A lysine on one of the target's strands, held between two antibody aspartates, was the landmark of this site. Beside it ran a patch of valine, leucine and proline side chains. Our target was a lipoprotein SmpA/OmlA domain-containing protein from Alphaproteobacteria, and our binder was an antibody Fv.

The target sequence: MTAIRHRRPMFAALALAASLALAGCLHEDSKAEIVKKAEQATTKAELRAALGEPKTLNKVGPLEEWVYEASDGVVRFPILGDRVGPVVTGEKTKN

The starting design: VH: EVQLVESGGGLVQPGGSLRLSCAASGFTSSIYIANWVRQAPGKGLEWVGQIINLDRGGTTHYAESVKGRFTISRDDSKNSLYLQMNSLKTEDTAVYYCARALVDSGLDVYWGQGTTVTVSS VL: DIVMTQTPLSLSVTPGQPASISCKSSQSVVDLDGDTLLNWVLQKPGQSPQRLIYEASNRDSGVPDRFSGSGSGTDFTLKISRVEAEDVGVYYCMQELITATFGQGTKLEIK

In silico complex, binder last:
């Protein structure tokens, strides 16, 4: 039993599982996928249920912007009070 | 780069009217909050009013001192905001600033350089 | 109307020393979501105003980390950990819960 510490098959399987887990954890939705997931959301609670917490939340007075990072850019949701407005998509390099 | 330019200030008699403009350049967005803020000579900042534009016409609010006399409007095709000032009083004499926060800029607030309105008999 | 009261109205500081400005609102400036709609605005001599702090404690883009905001409910503070010559100007607190109002301003000078 102890002589069967062949690292190769066990490490290969473990490394493969670790590699698959890391690849799965690194998946980022595209802008289109984020927009699709949120297409029915009209309130903050619905948006949070669809997408989770935003990466960035900006606010000026009653106007908010919830920013989600996508694999191909960013997706911004303007919110006035509790009402989610029209989505805006863009590039990560623009402030 | 993002820039705001106010214009339309000048000398006017009490009871007169002026229309101020605030033109934005460096990006275009129809989703924003904007404020007009004024500063009388030697005085502090005073908020005048705001417009919040989401997906249909703007929601506006005004300071009590200007309500009924001033109107904020917009023209998204020109990326511009306007302050229509009617029934002007000497106490409306000030530098008028426009401040805008735009969704595609991360709601950073940009200020113009101001335009001067003088209301004098 | 929500009245914003600043203290002191004037402040003279040796470069490198800290500065602290107090702002009190006559009513809570916390909205229904629990967000504090309190800003700090700086107007440097001969310049347009610029926002420094939003939601009581968040620095705006490009604002140095020597500026910090704190407070809740009706009592707020702006601190500058080490005043530099470029920090001179008038500092305003401003609420924007439904409408907006400014405090009287605090003039910061270098002595």
């Amino acid at each position: 039993m102890t002589a069967i510490r062949h690292r190769r098959p066990m490490f290969a399987a473990l490394a493969l599982a670790a590699s698959l887990a890391l690849a799965g954890c690194l998946h980022e939705d595209s802008k289109a996928e984020i927009v699709k997931k949120a297409e029915q959301a009209t309130t903050k609670a619905e948006l949070r249920a669809a997408l989770g917490e935003p990466k960035t939340l900006n606010k000026v007075g009653p106007l908010e912007e919830w920013v989600y990072e996508a694999s191909d850019g960013v997706v911004r949701f303007p919110i006035l009070g509790d009402r989610v407005g029209p989505v805006v998509t863009g590039e990560k390099t623009k402030n | 780069e993002v820039q705001l330019v106010e214009s339309g200030g000048g000398l006017v008699q009490p009871g007169g009217s002026l229309r101020l403009s605030c033109a934005a350049s460096g990006f275009t967005s129809s989703i924003y909050i904007a404020n007009w803020v004024r500063q009388a000579p030697g005085k502090g900042l005073e908020w005048v009013g705001q417009i919040i534009n989401l997906d249909r016409g703007g929601t506006t609010h005004y300071a009590e001192s200007v309500k009924g006399r001033f109107t904020i409007s917009r023209d998204d095709s020109k990326n511009s905001l306007y302050l229509q000032m009617n029934s002007l009083k000497t106490e409306d004499t000030a530098v008028y600033y426009c401040a805008r926060a735009l969704v595609d800029s991360g709601l950073d607030v940009y200020w113009g350089q101001g335009t001067t309105v003088t209301v004098s008999s | 109307d929500i009245v914003m009261t600043q203290t002191p109205l004037s402040l003279s500081v040796t470069p490198g020393q800290p500065a602290s400005i107090s702002c009190k609102s006559s009513q809570s400036v916390v909205d229904l979501d629990g967000d504090t709609l309190l800003n700090w605005v700086l107007q440097k001599p001969g310049q347009s105003p610029q926002r420094l702090i939003y939601e009581a404690s968040n620095r705006d883009s490009g604002v140095p980390d020597r500026f910090s905001g704190s407070g809740s409910g009706t009592d707020f503070t702006l601190k500058i950990s080490r005043v530099e010559a470029e920090d001179v100007g008038v500092y305003y607190c401003m609420q924007e819960l439904i409408t907006a109002t400014f405090g009287q301003g605090t003039k910061l000078e270098i002595k």

All the structures and binding effects here were computed rather than measured, and may be mistaken. Numbering runs sequentially along each chain; I will call antibody residues heavy or light, and all others belong to the target. Each mutant was compared with the working design, the best so far, and only improvements were carried forward.

## Heavy I31Q

Heavy Ile31 rested against Pro78 and Pro86. Changing it to glutamine left the predicted stability of the complex about the same. The pose shifted, and the glutamine lost Pro78 but hydrogen-bonded to the Pro86 backbone, while heavy Val109 reached Val60. Gains and losses may have cancelled, and the isoleucine stayed.

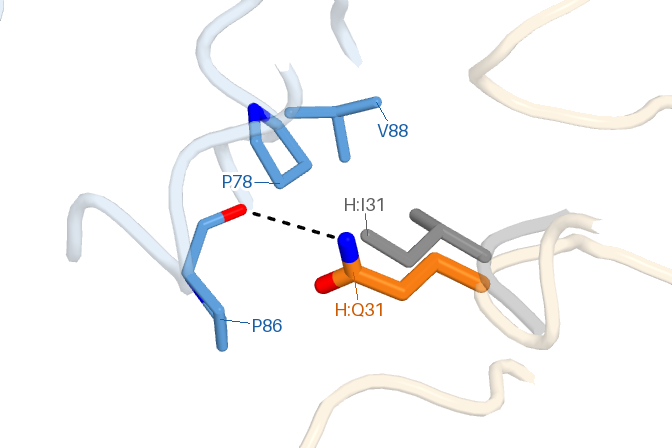
Heavy I31Q near Pro78, Pro86 and Val88, with the old side chain gray, the new one orange and target residues blue. Dashes in these pictures mark polar contacts in a single prediction; some don't hold up in repeat predictions, and the text doesn't count them.

## Heavy G57E

Heavy Gly57 had no lasting contact with the target. The predicted effect of glutamate on binding was an improvement, and G57E entered the working design. The glutamate found no steady partner either, while the pose moved and heavy Asp55 left Pro86. These contacts did not explain the gain.

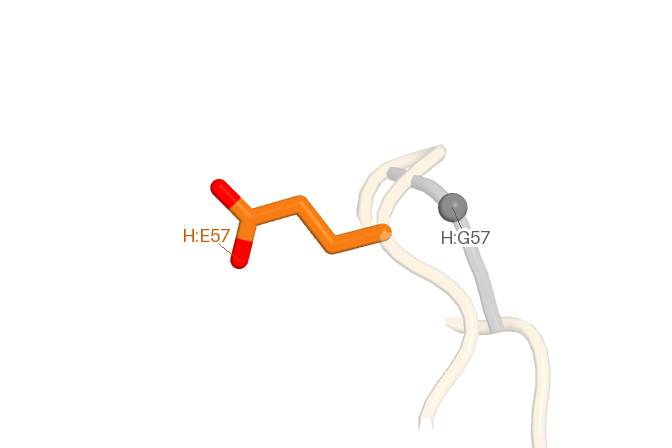
Heavy G57E, with the old binder laid onto the new pose and no target residue near enough to draw.

## Light D31W

Light Asp31 formed a salt bridge with our landmark, Lys59. With tryptophan there, predicted binding got worse. The ring only grazed the lysine, so bulk apparently could not replace a complementary charge.

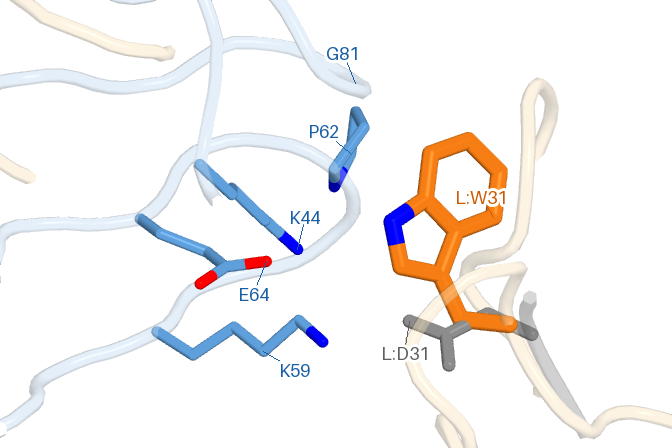
Light D31W beside Lys59, with Lys44, Pro62 and Glu64.

## Heavy A101D

Heavy Ala101 sat against Val60. Aspartate in its place was predicted to destabilize the complex severely. No reliable pose emerged, but a likely cause was the cost of stripping water from a charge to set it against valine.

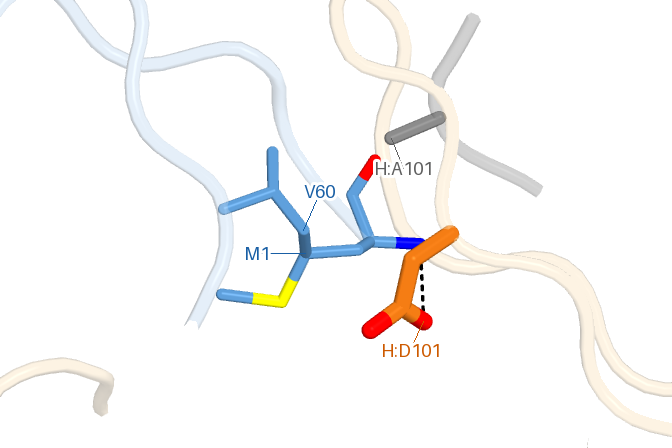
Heavy A101D with Met1 and Val60.

## Heavy V109D

Heavy Val109 also touched Val60 in the working design. The computed effect of aspartate here was a large reduction in binding. Again the antibody could not be placed with confidence, which suggested that Val60 needed nonpolar partners at both positions.

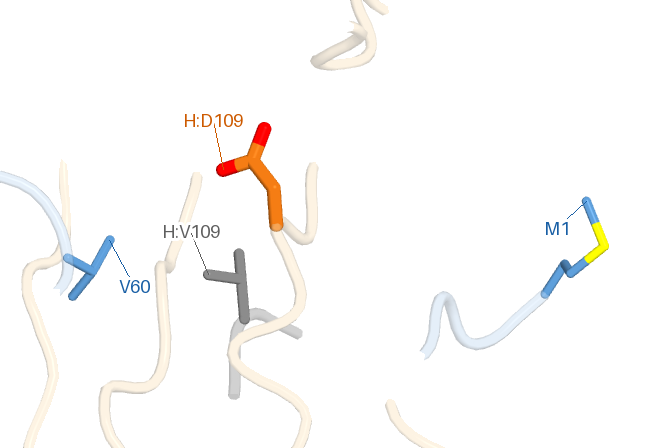
Heavy V109D with Met1 and Val60.

## Light D60I

Light Asp60 just brushed Ile4. When it became isoleucine, modelled binding weakened. The new side chain held no steady contact, and in a shifted pose heavy Leu54 lost Pro86 and light Leu37 lost Lys59. The harm was probably indirect.

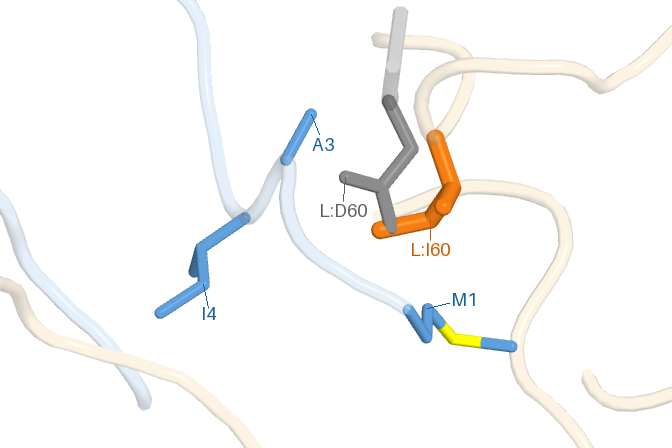
Light D60I with Met1, Ala3 and Ile4.

## Heavy L54N

Heavy Leu54 lay across Pro78, Leu80, Gly85 and Pro86. Asparagine greatly destabilized the predicted complex, leaving no trustworthy pose. It is close to leucine in size but polar, so I would suspect the loss of hydrophobic packing.

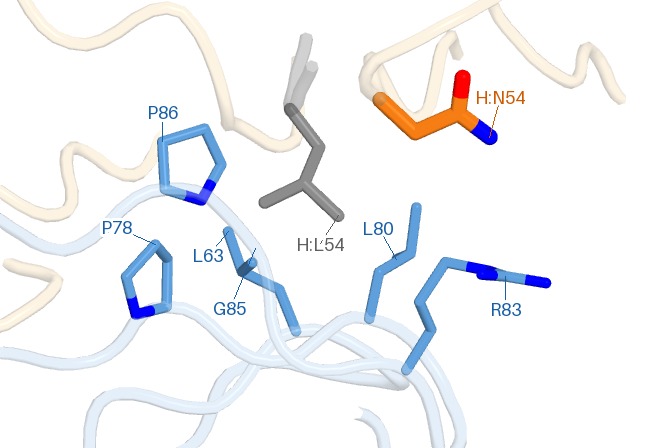
Heavy L54N among Leu63, Pro78, Leu80, Gly85 and Pro86.

## Heavy L107Q

Heavy Leu107 covered two strands, from Asn58 to Val60 and from Leu63 to Glu65. Judged against the working design, glutamine improved predicted binding, and it was kept alongside heavy G57E.

The glutamine traded that packing for a hydrogen bond to the Lys59 backbone. As the pose shifted, heavy Ile31 met Leu63, heavy Ile33 met Pro62 and heavy Asp55 met Val88, while heavy Ile52 left Pro62 and heavy Leu54 left Gly85 and Pro86. The directional bond may have favored a better seating of the antibody.

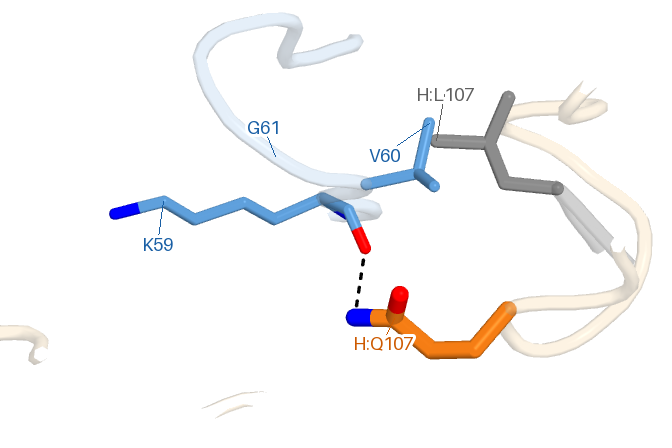
Heavy L107Q near Lys59, Val60 and Gly61, with the old binder laid onto the new pose.

## Heavy R56Y

Heavy Arg56 hydrogen-bonded to the Val87 backbone. Now, with tyrosine, predicted binding got worse. The ring found no lasting contact, and heavy Asp55 lost Val88. Arginine's long, flexible side chain probably reached where a rigid ring could not.

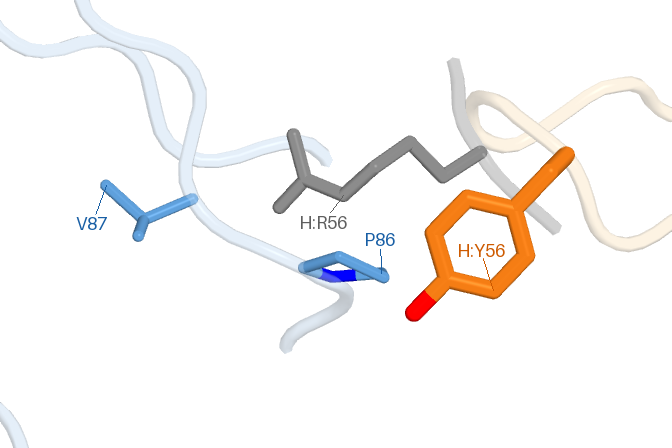
Heavy R56Y with Pro86 and Val87.

## Heavy D55Q

Next door, heavy Asp55 leaned on Val88. Glutamine there destabilized the modelled complex. It still touched Val88, so the contacts offered no explanation.

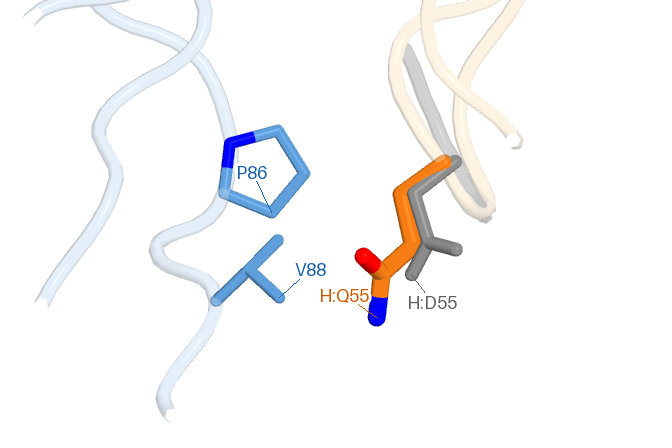
Heavy D55Q near Pro86 and Val88, with the old binder laid onto the new pose.

## Heavy V103H

By now heavy Val103 covered the strand residues that heavy Leu107 once had. The effect of histidine was a large reduction in predicted binding. It kept only Asn58, to which it hydrogen-bonded. The pose shifted, heavy Gln107 lost its backbone bond, heavy Asp55 lost Val88, and light Asp31 approached the like-charged Glu64. The ring seemed too large or too polar for this spot.

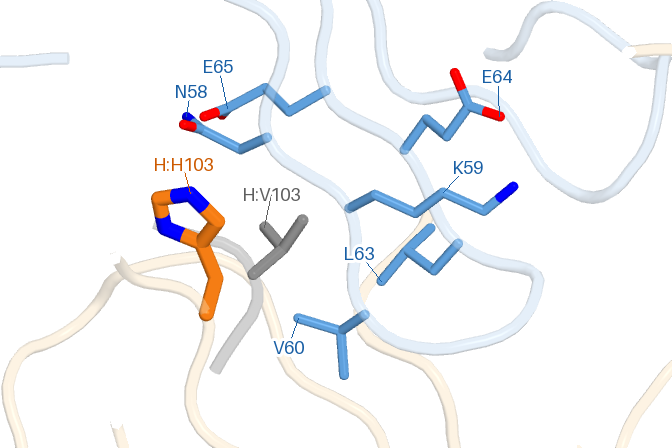
Heavy V103H against Asn58, Lys59, Val60, Leu63, Glu64 and Glu65.

## Heavy I33F

Heavy Ile33 nestled against Pro62 and Leu63. With phenylalanine, computed binding declined. The ring kept both partners and added Val60, and light Glu96 reached Pro62, although heavy Asp55 lost Val88. Perhaps the extra bulk strained the fit, since touching more of a target need not mean fitting it better.

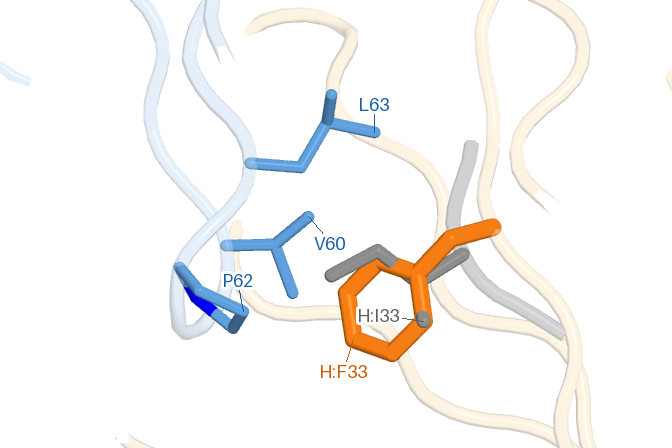
Heavy I33F near Val60, Pro62 and Leu63, with the old binder laid onto the new pose.

## Heavy V103A

Heavy Val103, still spanning both strands, was next changed to alanine. This destabilized the predicted complex. Alanine only skimmed Asn58, Lys59, Val60 and Glu65, though heavy Leu54 gained Leu80. A lone methyl group was probably too small to fill the space.

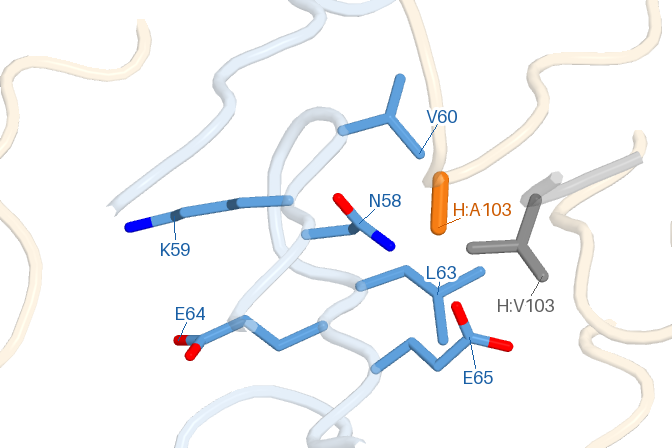
Heavy V103A against Asn58, Lys59, Val60, Leu63, Glu64 and Glu65.

## Heavy L102D

Heavy Leu102 made only glancing contact with Val60. The predicted effect of aspartate on binding was a large improvement, and L102D joined the working design.

The aspartate was just as marginal to Val60. Heavy Leu54 gained Leu80, while heavy Asp104 came near Glu65, normally an unfavorable pairing. These contacts did not account for such a gain. Possibly aspartate suited the loop's shape or its exposure to water better than leucine did.

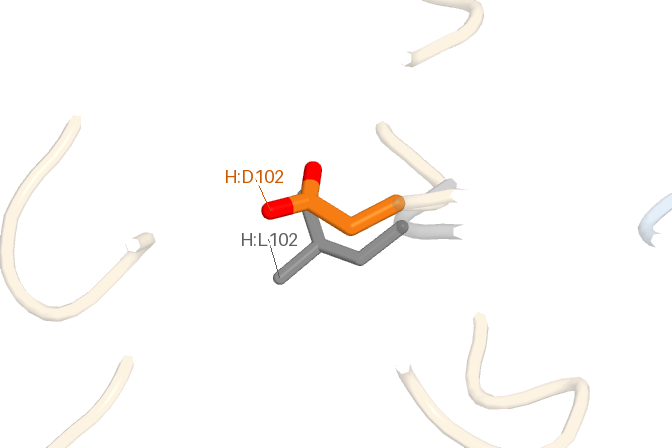
Heavy L102D, with no target residue near enough to draw.

## Heavy L54V

Heavy Leu54 now rested on Pro78 and Leu80. When it came to valine, predicted binding got much worse. Valine reached only Pro78, and heavy Arg56 lost its bond to Val87. Together with the asparagine mutant, this suggested a need for both length and hydrophobicity.

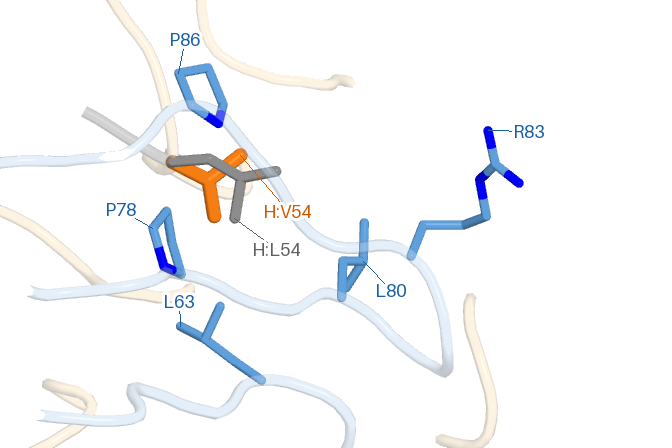
Heavy L54V among Leu63, Pro78, Leu80, Arg83 and Pro86.

## Light E96D

Light Glu96 lay against Gly61. Shortening it to aspartate left the modelled complex about as stable as before, so glutamate stayed. The aspartate merely brushed Gly61 and Pro62, while heavy Ile52 lost Leu63 and heavy Leu54 lost Leu80. The interface apparently tolerated this much loosening.

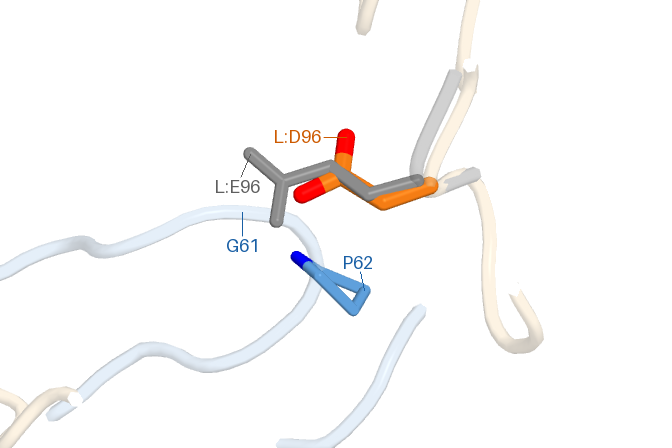
Light E96D with Gly61 and Pro62.

## Heavy V103S

Heavy Val103 was in contact with Asn58, Val60, Leu63, Glu64 and Glu65. Serine brought a large reduction in predicted binding. It hardly reached the strands, and in the shifted pose heavy Arg56 lost Val87 and heavy Glu57 lost a contact it had acquired with Pro86. Heavy Asp104 moved away from Glu65, but that did not compensate. With histidine and alanine, serine pointed to a site suited to a medium-sized nonpolar side chain.

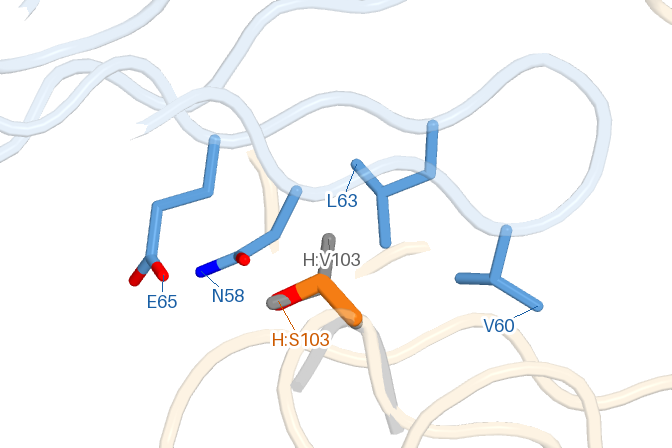
Heavy V103S near Asn58, Val60, Leu63 and Glu65, with the old binder laid onto the new pose.

## The design and its target

The best of the series carried heavy G57E+L107Q+L102D. It was predicted to bind far better than the start, with a confidently modelled interface.

Its sequence: VH: EVQLVESGGGLVQPGGSLRLSCAASGFTSSIYIANWVRQAPGKGLEWVGQIINLDREGTTHYAESVKGRFTISRDDSKNSLYLQMNSLKTEDTAVYYCARADVDSGQDVYWGQGTTVTVSS VL: DIVMTQTPLSLSVTPGQPASISCKSSQSVVDLDGDTLLNWVLQKPGQSPQRLIYEASNRDSGVPDRFSGSGSGTDFTLKISRVEAEDVGVYYCMQELITATFGQGTKLEIK

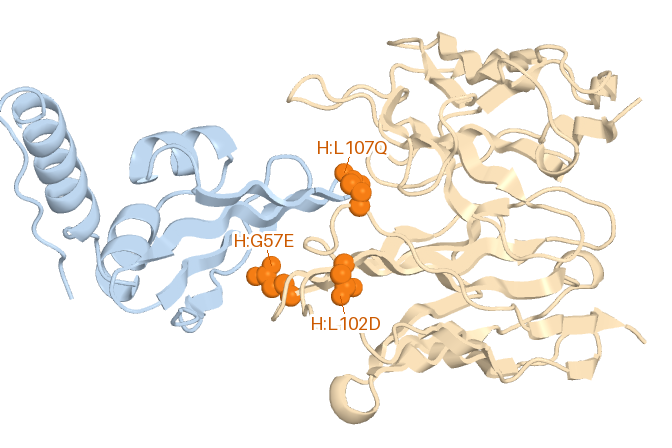
The whole final complex, with the target pale blue, the binder pale orange and the mutated side chains as orange spheres.

So what did this target want? At the center, the predictions favored nonpolar side chains of matching size: heavy Val103 across the strands, heavy Ala101 against Val60, heavy Ile33 on Pro62 and Leu63, and heavy Leu54 on Pro78 and Leu80.

Around that core, they favored hydrogen bonds to the target's backbone, from heavy Gln107 to Lys59 and from heavy Arg56 to Val87. Acidic side chains met the target's positive charges, with light Asp31 and light Asp35 at Lys59, light Asp33 at Lys44 and, in the final model, heavy Glu57 at Arg83. Aspartate was also preferred at heavy 55, heavy 102 and light 60, for reasons the contacts left unclear.

The predictions argued against aspartate at heavy 101 or 109, shorter or polar replacements at heavy 54 or 103, and the aromatic rings tried at heavy 33, heavy 56 and light 31. The contrast I would have you remember is that aspartate was strongly disfavored at heavy 101, pressed against Val60, yet strongly favored one residue along, where it scarcely met the target.